# A Nanobody on a Tetratricopeptide Repeat Protein: Chemistry at the Interface

Target, a tetratricopeptide repeat protein from Prolixibacter (possibly one domain of it): MNEKLTKAKEAYERGELEEVFSILNNDEINELDSTVNMLLGMSYYKMQEWGKALNCFNAVVSVEPENKNAKGYIDMIQNILKFYHKDRYNP

Binder, the starting nanobody: QVQLQESGGGLVQPGGSLRLSCAASGSISSRDVVGWYRQAPGKQREPVAISITEEKLLYAEPVKGRFTISRDNAQNKVYLQMNSLKPEDTAVYYCWLFRPRGATSSWGQGTQVTVSS

Computed backbone of the complex, before any changes:
């Protein structure tokens, strides 16, 4: 677990997003883990996959309500989404 | 923490132009998201233009073709060129910056734009 997460963090820092997904989209990874969801969310954010990123960060906040980084990304993504759909909620 | 200061607002006739500037107290990187928002009396603050990257620009429908967002990262400045101004553009305009590292947003104090004959 920690070894795979360390490799995923290193891949993220290098911008190798396909490697991040390859490591973390695995049956051995807990999909509710806040560190995993934070890393996936930031990866989706770099791809401008706003809905998928938002889903990941919402999962972080559901477990860690005081996570400042997840809250910051959620607020920013919601501001971007106002340009697309003023009367919709887009997780 | 980045501080933002707007300037360039004022009173202008319909059909006129204004250029808003936003000075940042720290560096603006290519990864930062920058934008302009506005708030008219009795309304919520709304997005006007956002530069997600230097090449990915979003504009609110009422301002498309009239407003242009740009940035000068070397001088830590963000701009909003506003052409063909209408009375409906009257609002306080706010500069906004989001830093992905640390996931923080910063807001300016705003500059008044009034379009009136």
């Amino acid at each position: 677990m920690n070894e795979k997460l360390t490799k995923a963090k290193e891949a993220y820092e290098r911008g190798e997003l396909e490697e991040v997904f390859s490591i973390l989209n695995n049956d051995e990874i807990n999909e509710l883990d806040s560190t995993v969801n934070m890393l996936l969310g930031m990866s989706y954010y770099k791809m401008q996959e706003w809905g998928k990123a938002l889903n990941c960060f919402n999962a972080v906040v559901s477990v860690e309500p005081e996570n400042k980084n997840a809250k910051g990304y959620i607020d920013m993504i919601q501001n971007i989404l106002k340009f697309y759909h003023k009367d919709r909620y887009n997780p | 923490q980045v501080q933002l200061q707007e300037s360039g607002g004022g009173l202008v006739q319909p059909g006129g132009s204004l250029r808003l500037s936003c000075a940042a107290s720290g560096s603006i990187s290519s990864r930062d998201v920058v934008g302009w928002y506005r708030q008219a009396p009795g309304k919520q603050r709304e997005p006007v233009a956002i530069s997600i990257t230097e090449e990915k620009l979003l504009y609110a429908e009422p301002v498309k073709g009239r407003f242009t967002i740009s940035r000068d990262n070397a001088q830590n400045k963000v701009y909003l060129q506003m052409n063909s101004l209408k009375p409906e553009d009257t609002a306080v305009y706010y500069c906004w910056l989001f830093r992905p590292r640390g996931a923080t947003s910063s807001w300016g104090q705003g500059t008044q734009v009034t379009v009136s004959s």

## The site and the starting contacts

Tetratricopeptide repeats are helical motifs that often serve as protein-binding surfaces. The site here is mostly helical and rich in aromatic and aliphatic side chains: Tyr45, Trp50, Tyr73, Met76, Ile80 and Phe83. Charge comes from Glu13, Lys46 and Lys82. Residues are numbered sequentially along each chain, not by an antibody scheme.

In the starting nanobody, CDR3 supplied Trp96 against target Met76, Phe98 against Gly72, Tyr73 and Met76, Pro100 against Tyr45, and Ala103 against Asn69, Gly72 and Tyr73. In CDR2, Ile50 and Leu58 met Phe83, while Ile52 met Trp50 and Ile80. CDR1 placed Arg31 close to the target's Lys46, a residue of like charge.

Both the structures and the effects described below were computed, the effects being judged from the predicted interface; nothing was measured, and whether any of these designs binds is unknown.

## Phe98 and its neighbors

The first variant carried V33I/T53L/F98M, in CDR1, CDR2 and CDR3. It was predicted to be harmful, so the starting nanobody remained the working design. Phe98 had rested on Gly72, Tyr73 and Met76, while Val33 and Thr53 had only marginal contact with Tyr45 and Gln48. The variant's pose was too uncertain to show what replaced these contacts. Losing the aromatic ring at 98 may have mattered, but the three mutations were not separated.

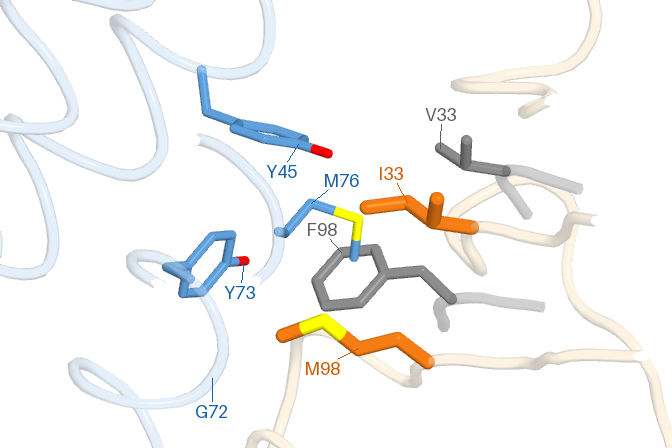
F98M and V33I near target residues Tyr45, Gly72, Tyr73 and Met76, with the old side chains gray, the new ones orange and the target blue. Only one of the repeated predictions is pictured each time, with dashes for its possible hydrogen bonds; only those that persist from model to model count as bonds in the text.

Next came I52L/A103D, in CDR2 and CDR3. The model called this variant much less likely to bind, and neither mutation was kept. Ile52 had touched Trp50 and Ile80; Ala103 had sat against Asn69, Gly72 and Tyr73. The new contacts could not be placed reliably. Aspartate puts a charge where a small, nonpolar side chain had been, a plausible cause of the loss.

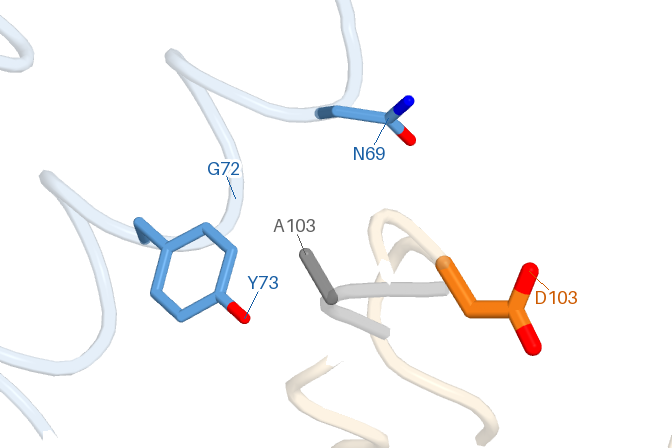
A103D near target residues Asn69, Gly72 and Tyr73.

The variant L58Y/Y59M/F98W changed two neighbors in CDR2 and returned to position 98. It was strongly disfavored by the calculation, and the working design stood. Leu58 had covered Phe83 and Tyr84, with Tyr59 at the margin of Phe83. No dependable contacts emerged for the replacements. Tryptophan keeps position 98 aromatic but is larger than phenylalanine, so size may have counted against it, if that mutation was responsible.

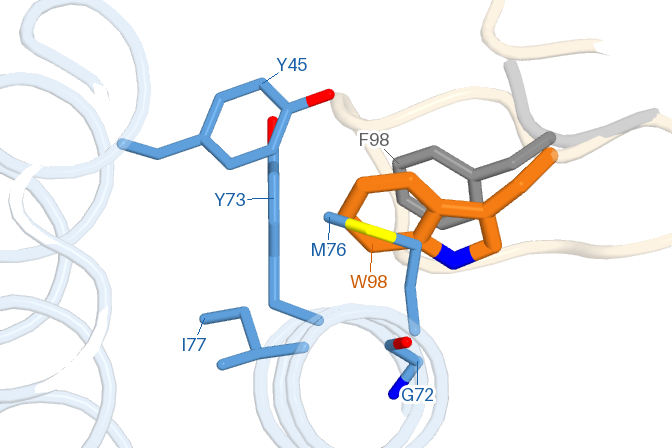
F98W laid onto the earlier design's pose, near target residues Tyr45, Gly72, Tyr73, Met76 and Ile77.

## The edge of CDR2 and the middle of CDR3

L58M/Y59I/P100H again paired the CDR2 neighbors, now with a CDR3 mutation. This variant was expected to be a far stronger binder, and all three mutations entered the working design. Met58 kept Phe83 and Tyr84 and added Ile80. Ile59 stayed marginal. His100 kept Tyr45, spread onto Tyr73 and hydrogen-bonded to it, where Pro100 had used its backbone. Elsewhere, the side chain of Tyr37 gained a hydrogen bond to the backbone of Asn79. An aromatic, polar side chain plausibly suits the tyrosines near position 100, though the gain belongs to the set.

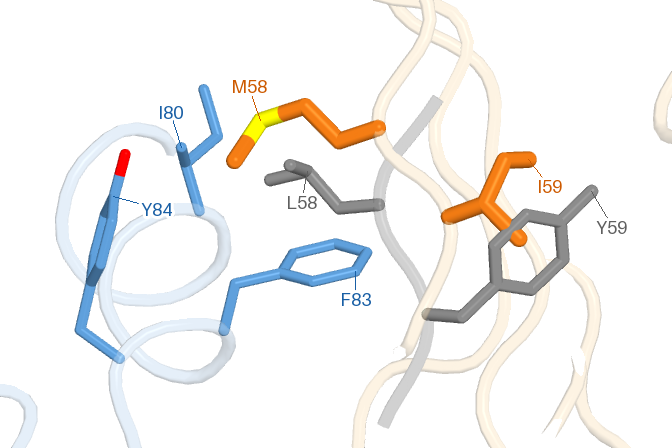
L58M and Y59I near target residues Ile80, Phe83 and Tyr84.

R31E/H100W/A103P followed, one mutation in CDR1 and two in CDR3. The predicted effect was positive, and the working design took on all three. Trp100 held Tyr45 and Tyr73, added Met42 and Met76, and made a backbone hydrogen bond to Tyr73. Pro103 kept the contacts of Ala103 with Asn69 and Tyr73. Glu31 only grazed Lys46, but its charge is opposite to the lysine's, whereas arginine's was the same. Arg101 also gained a salt bridge with Glu13. The larger aromatic surface at 100 is a likely contributor, not an isolated one.

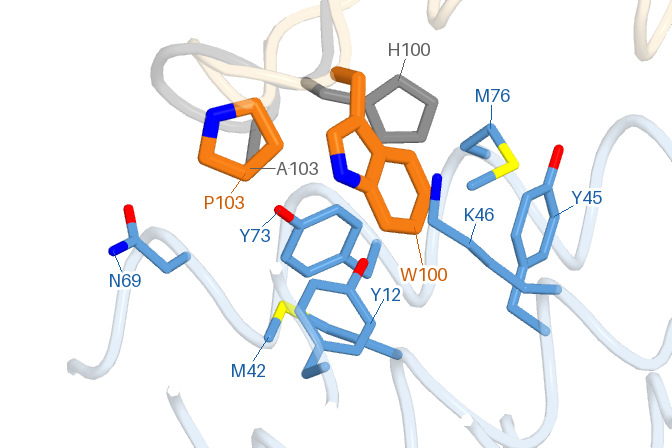
H100W and A103P near target residues Tyr12, Met42, Tyr45, Lys46, Asn69, Tyr73 and Met76.

## From CDR1 across CDR2

V33T/K56S/I59T placed smaller or more polar side chains in CDR1 and CDR2. The model rated this variant far less likely to bind, and it was set aside. Yet Thr33 gained a hydrogen bond to Tyr45 and contact with Met76, Ser56 hydrogen-bonded to Gln48, and Glu31 formed a salt bridge with Lys46. Against that, Tyr37 lost its hydrogen bond to the Asn79 backbone, Pro47 lost Lys82 and Ile50 lost Ile80. These losses may have outweighed the new polar contacts, but the size of the drop is not fully explained.

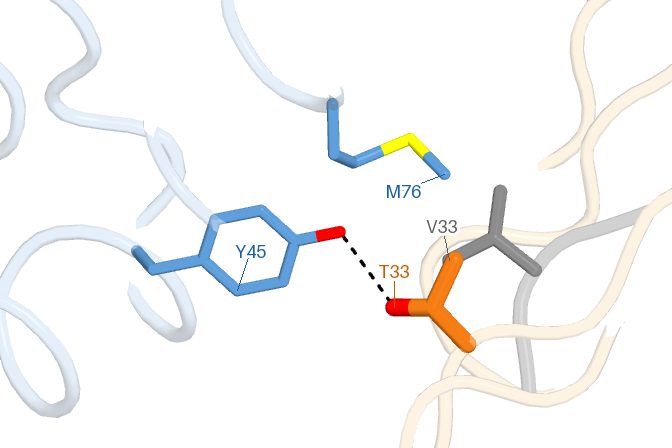
V33T near target residues Tyr45 and Met76.

I50Y/W100F/P103L altered one CDR2 residue and two in CDR3. A large harmful effect was predicted, leaving the working design as it was. Ile50 had touched Ile80 and Phe83, Trp100 had covered Met42, Tyr45, Tyr73 and Met76, and Pro103 had met Asn69 and Tyr73. The resulting pose was not trustworthy enough to compare. Phenylalanine offers less aromatic surface than tryptophan, one possible reason among three mutations.

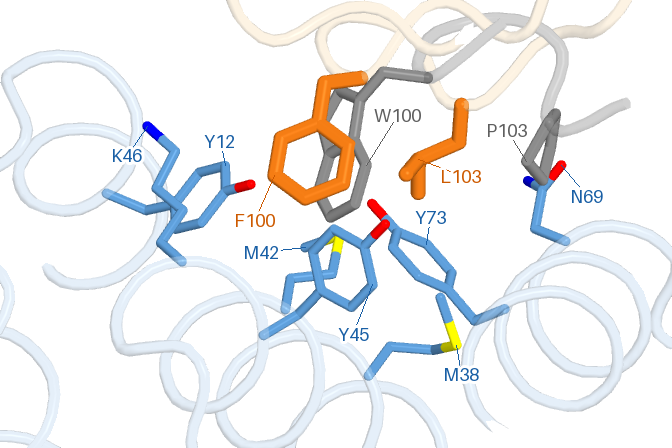
W100F and P103L near target residues Tyr12, Met38, Met42, Tyr45, Lys46, Asn69 and Tyr73.

With I50S/K56S/R101T, shorter polar side chains replaced two CDR2 residues and one in CDR3. The calculation disfavored the variant heavily, and none of it was retained. Before the change, Ile50 met Ile80 and Phe83, Lys56 lay against Gln48, and Arg101 paired with Glu13. The model could not settle the new contacts. Serine gives the greasy pair Ile80 and Phe83 little to hold, and threonine cannot replace arginine's charge; either could have contributed.

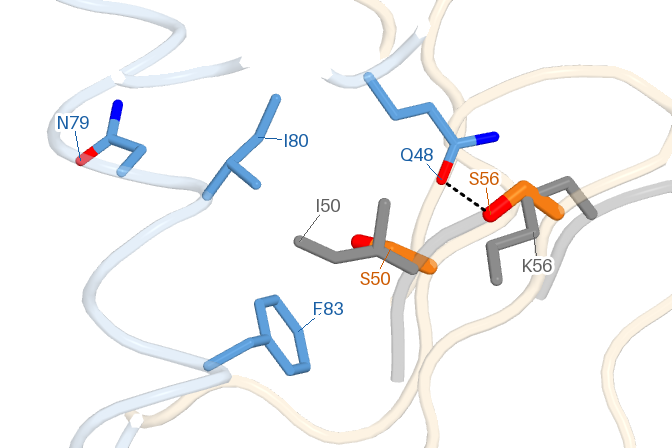
I50S and K56S near target residues Gln48, Asn79, Ile80 and Phe83.

## Position 58 and the CDR3 flank

M58F/G102Y joined a CDR2 mutation to one in CDR3. It was predicted to be essentially harmless, without a gain, so the working design kept Met58 and Gly102. Phe58 preserved contact with Ile80, Phe83 and Tyr84, and Tyr102 touched Asn69 only lightly, as glycine had. Glu31 gained a salt bridge with Lys46, while Pro47 lost Lys82 and Ile50 lost Ile80. Both side chains at 58 are large and nonpolar, which fits the small effect.

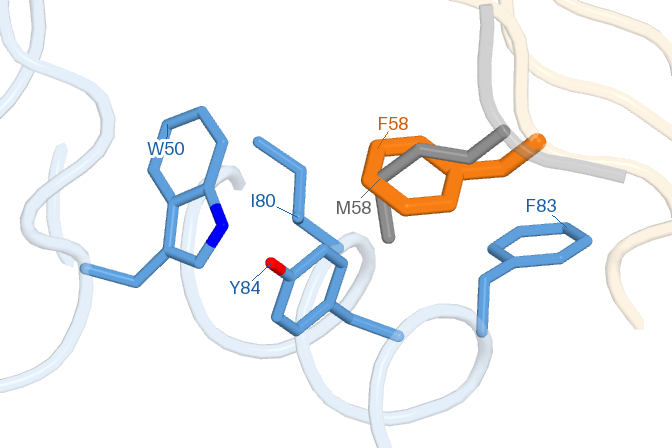
M58F near target residues Trp50, Ile80, Phe83 and Tyr84.

M58F returned with S105E, in CDR3. Here the expected result was a much weaker binder, and neither mutation was adopted. Met58 had its usual three partners; Ser105 had no lasting target contact. The variant's own contacts were unresolved. Since M58F had been tolerated beside G102Y, suspicion falls on the added charge of S105E, but the contacts do not show why.

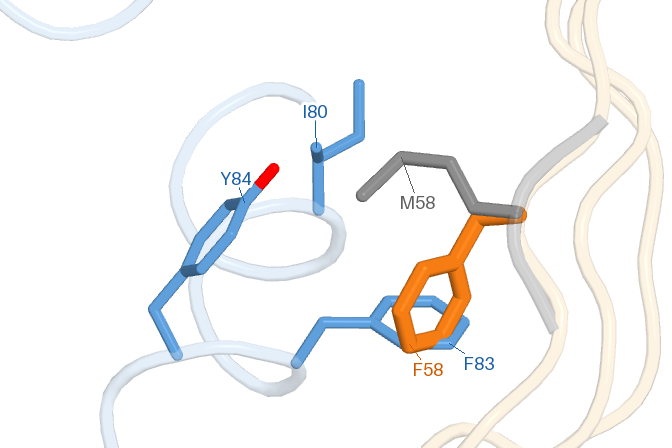
M58F laid onto the earlier design's pose, near target residues Ile80, Phe83 and Tyr84.

F98Q/R101K/S105N changed three CDR3 positions. The predicted effect was strongly negative, and the working design did not move. Phe98 had covered Gly72, Tyr73 and Met76, and Arg101 had paired with Glu13; no reliable replacement contacts were seen. Lysine retains the positive charge, so the polar glutamine in place of an aromatic ring is the more natural suspect, though unproven.

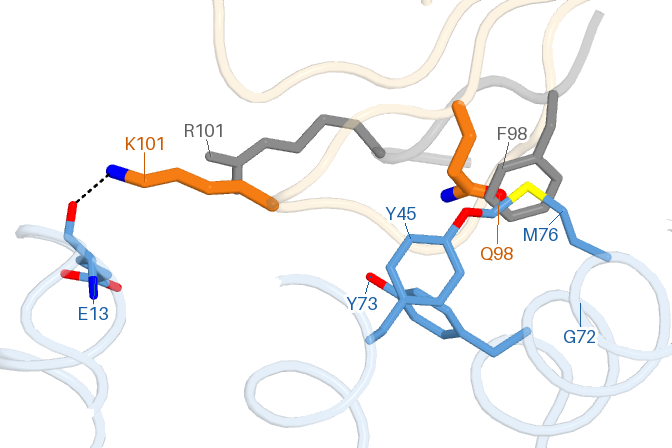
F98Q and R101K near target residues Glu13, Tyr45, Gly72, Tyr73 and Met76.

I52L/G102A made two conservative mutations, in CDR2 and CDR3. The model saw almost no difference, and the working design kept its isoleucine and glycine. Leu52 still met Trp50 and Ile80, and Ala102 still brushed Asn69. Leucine and isoleucine are similar in size and polarity, consistent with the result.

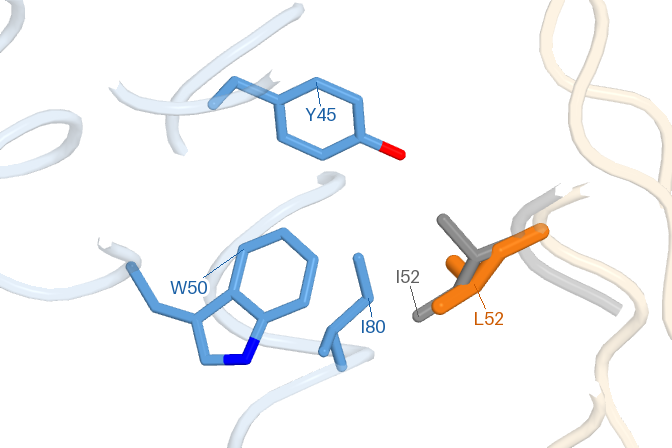
I52L near target residues Tyr45, Trp50 and Ile80.

I52V/R101N/P103I touched the same CDR2 position and two in CDR3. It was predicted to be severely harmful and was not carried forward. Val52 kept Trp50 but lost Ile80, and Asn101 lost the salt bridge with Glu13. Ile103 kept Asn69 but exchanged Tyr73 for Gly72. Trp100 also lost Met42 and its backbone hydrogen bond to Tyr73. The missing charge at 101 is one likely factor among several.

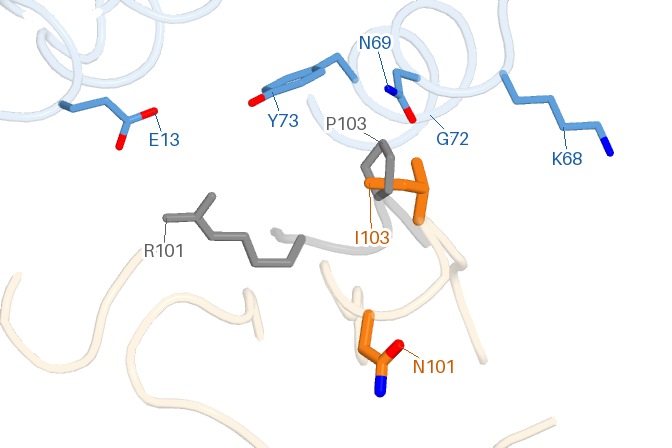
P103I and R101N near target residues Glu13, Lys68, Asn69, Gly72 and Tyr73.

## Position 102 and the Trp100 pocket

L57Q/G102E put polar side chains into CDR2 and CDR3. This variant was judged more likely to bind, and both mutations joined the working design. Neither gained a notable contact of its own: Gln57 had none, as before, and Glu102 only skimmed Asn69. Elsewhere, Glu31 formed a salt bridge with Lys46, Val33 reached Met76 and Tyr37 reached Phe83. How the two mutations would bring this about is not clear from the contacts.

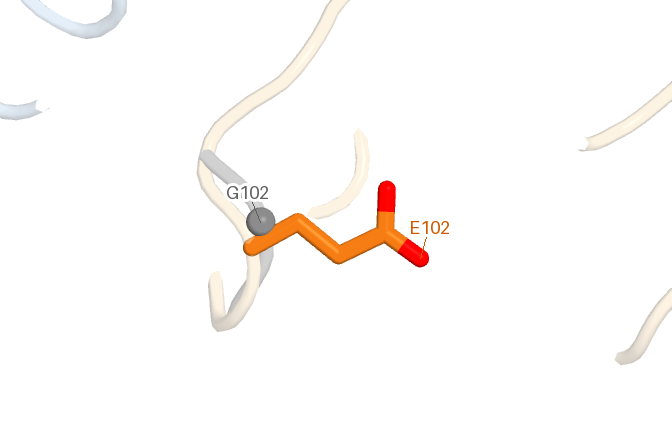
G102E, with no target residue close enough to be drawn.

K56N/W96I/W100E altered CDR2 once and CDR3 twice. The calculation disfavored it, and the working design was unchanged. Asn56 hydrogen-bonded to Gln48. Ile96 kept Met76 but lost Asn79. Glu100 kept Tyr12, Tyr45 and Tyr73 and gained a salt bridge with Lys46, but lost Met42 and Met76; Arg101 also lost its salt bridge with Glu13. One new charge pair probably did not repay the lost aromatic surface.

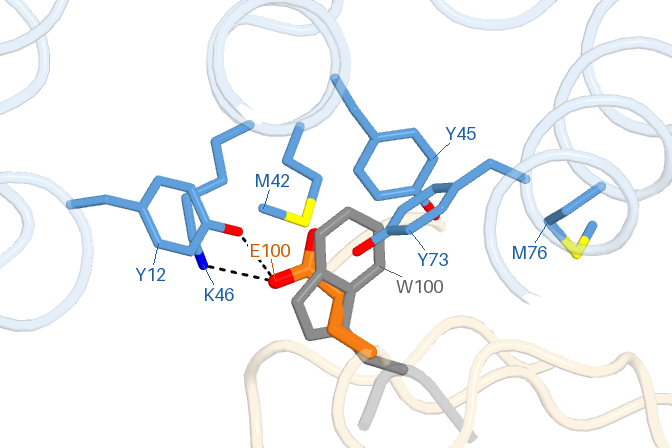
W100E near target residues Tyr12, Met42, Tyr45, Lys46, Tyr73 and Met76.

I52L/W100R combined CDR2 and CDR3 mutations. It was expected to be a weaker binder, and neither was taken up. Leu52 kept Trp50 but lost Ile80. Arg100 retained Tyr12, Tyr45 and Tyr73, but lost Met42, Lys46, Met76 and the backbone hydrogen bond to Tyr73. The salt bridge between Glu31 and Lys46 also disappeared. Because I52L had been nearly neutral beside G102A, W100R is the likelier cause; a positive charge suits neither the methionines nor nearby Lys46.

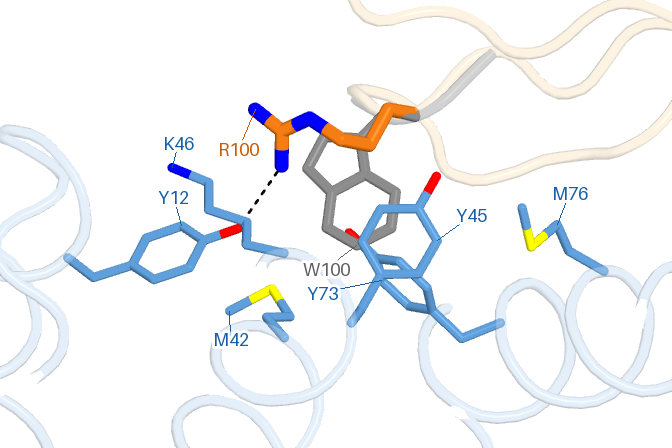
W100R near target residues Tyr12, Met42, Tyr45, Lys46, Tyr73 and Met76.

## What this target wants from a binder

The best design overall was the one carrying R31E/L57Q/L58M/Y59I/P100W/G102E/A103P relative to the start, and it was predicted to be a far stronger binder than the starting nanobody.

Best design: QVQLQESGGGLVQPGGSLRLSCAASGSISSEDVVGWYRQAPGKQREPVAISITEEKQMIAEPVKGRFTISRDNAQNKVYLQMNSLKPEDTAVYYCWLFRWREPTSSWGQGTQVTVSS

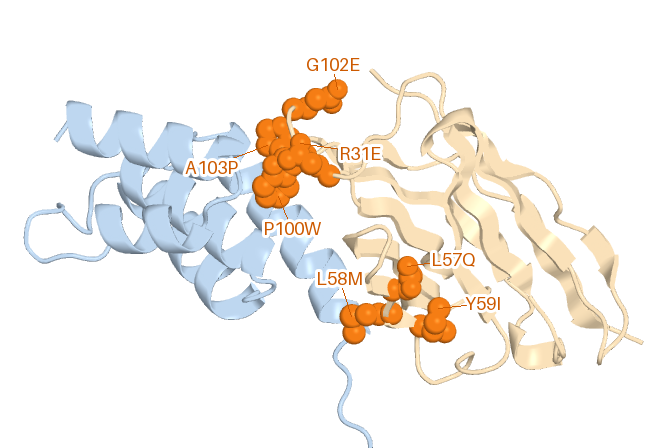
The whole complex, target pale blue and binder pale orange, with the side chains that differ from the start as orange spheres.

The predictions favor a broad aromatic residue at binder position 100, where tryptophan covers Met42, Tyr45, Tyr73 and Met76; phenylalanine, glutamate and arginine all appeared in variants that fared worse. Phenylalanine is the safest choice at 98, since methionine, tryptophan and glutamine each came with a loss, although never alone. Trp96 supports the same region.

In CDR2, large nonpolar side chains suit Ile80 and Phe83: isoleucine at 50, and methionine at 58, with phenylalanine tolerated there in one of two pairings. Isoleucine or leucine can serve at 52, facing Trp50 and Ile80.

Charge should complement the target: glutamate at 31 toward Lys46, and arginine at 101 toward Glu13. Proline at 103 fits beside Asn69 and Tyr73, while aspartate, leucine and isoleucine there all came in losing combinations. Glutamate at 102 came with a gain that its own contacts do not explain.

What the predictions advise against is trading nonpolar or aromatic contact for a polar or charged side chain at 50, 98 or 100, even when a new hydrogen bond or salt bridge looks attractive. Most mutations were tested together, so these are leanings, not isolated effects.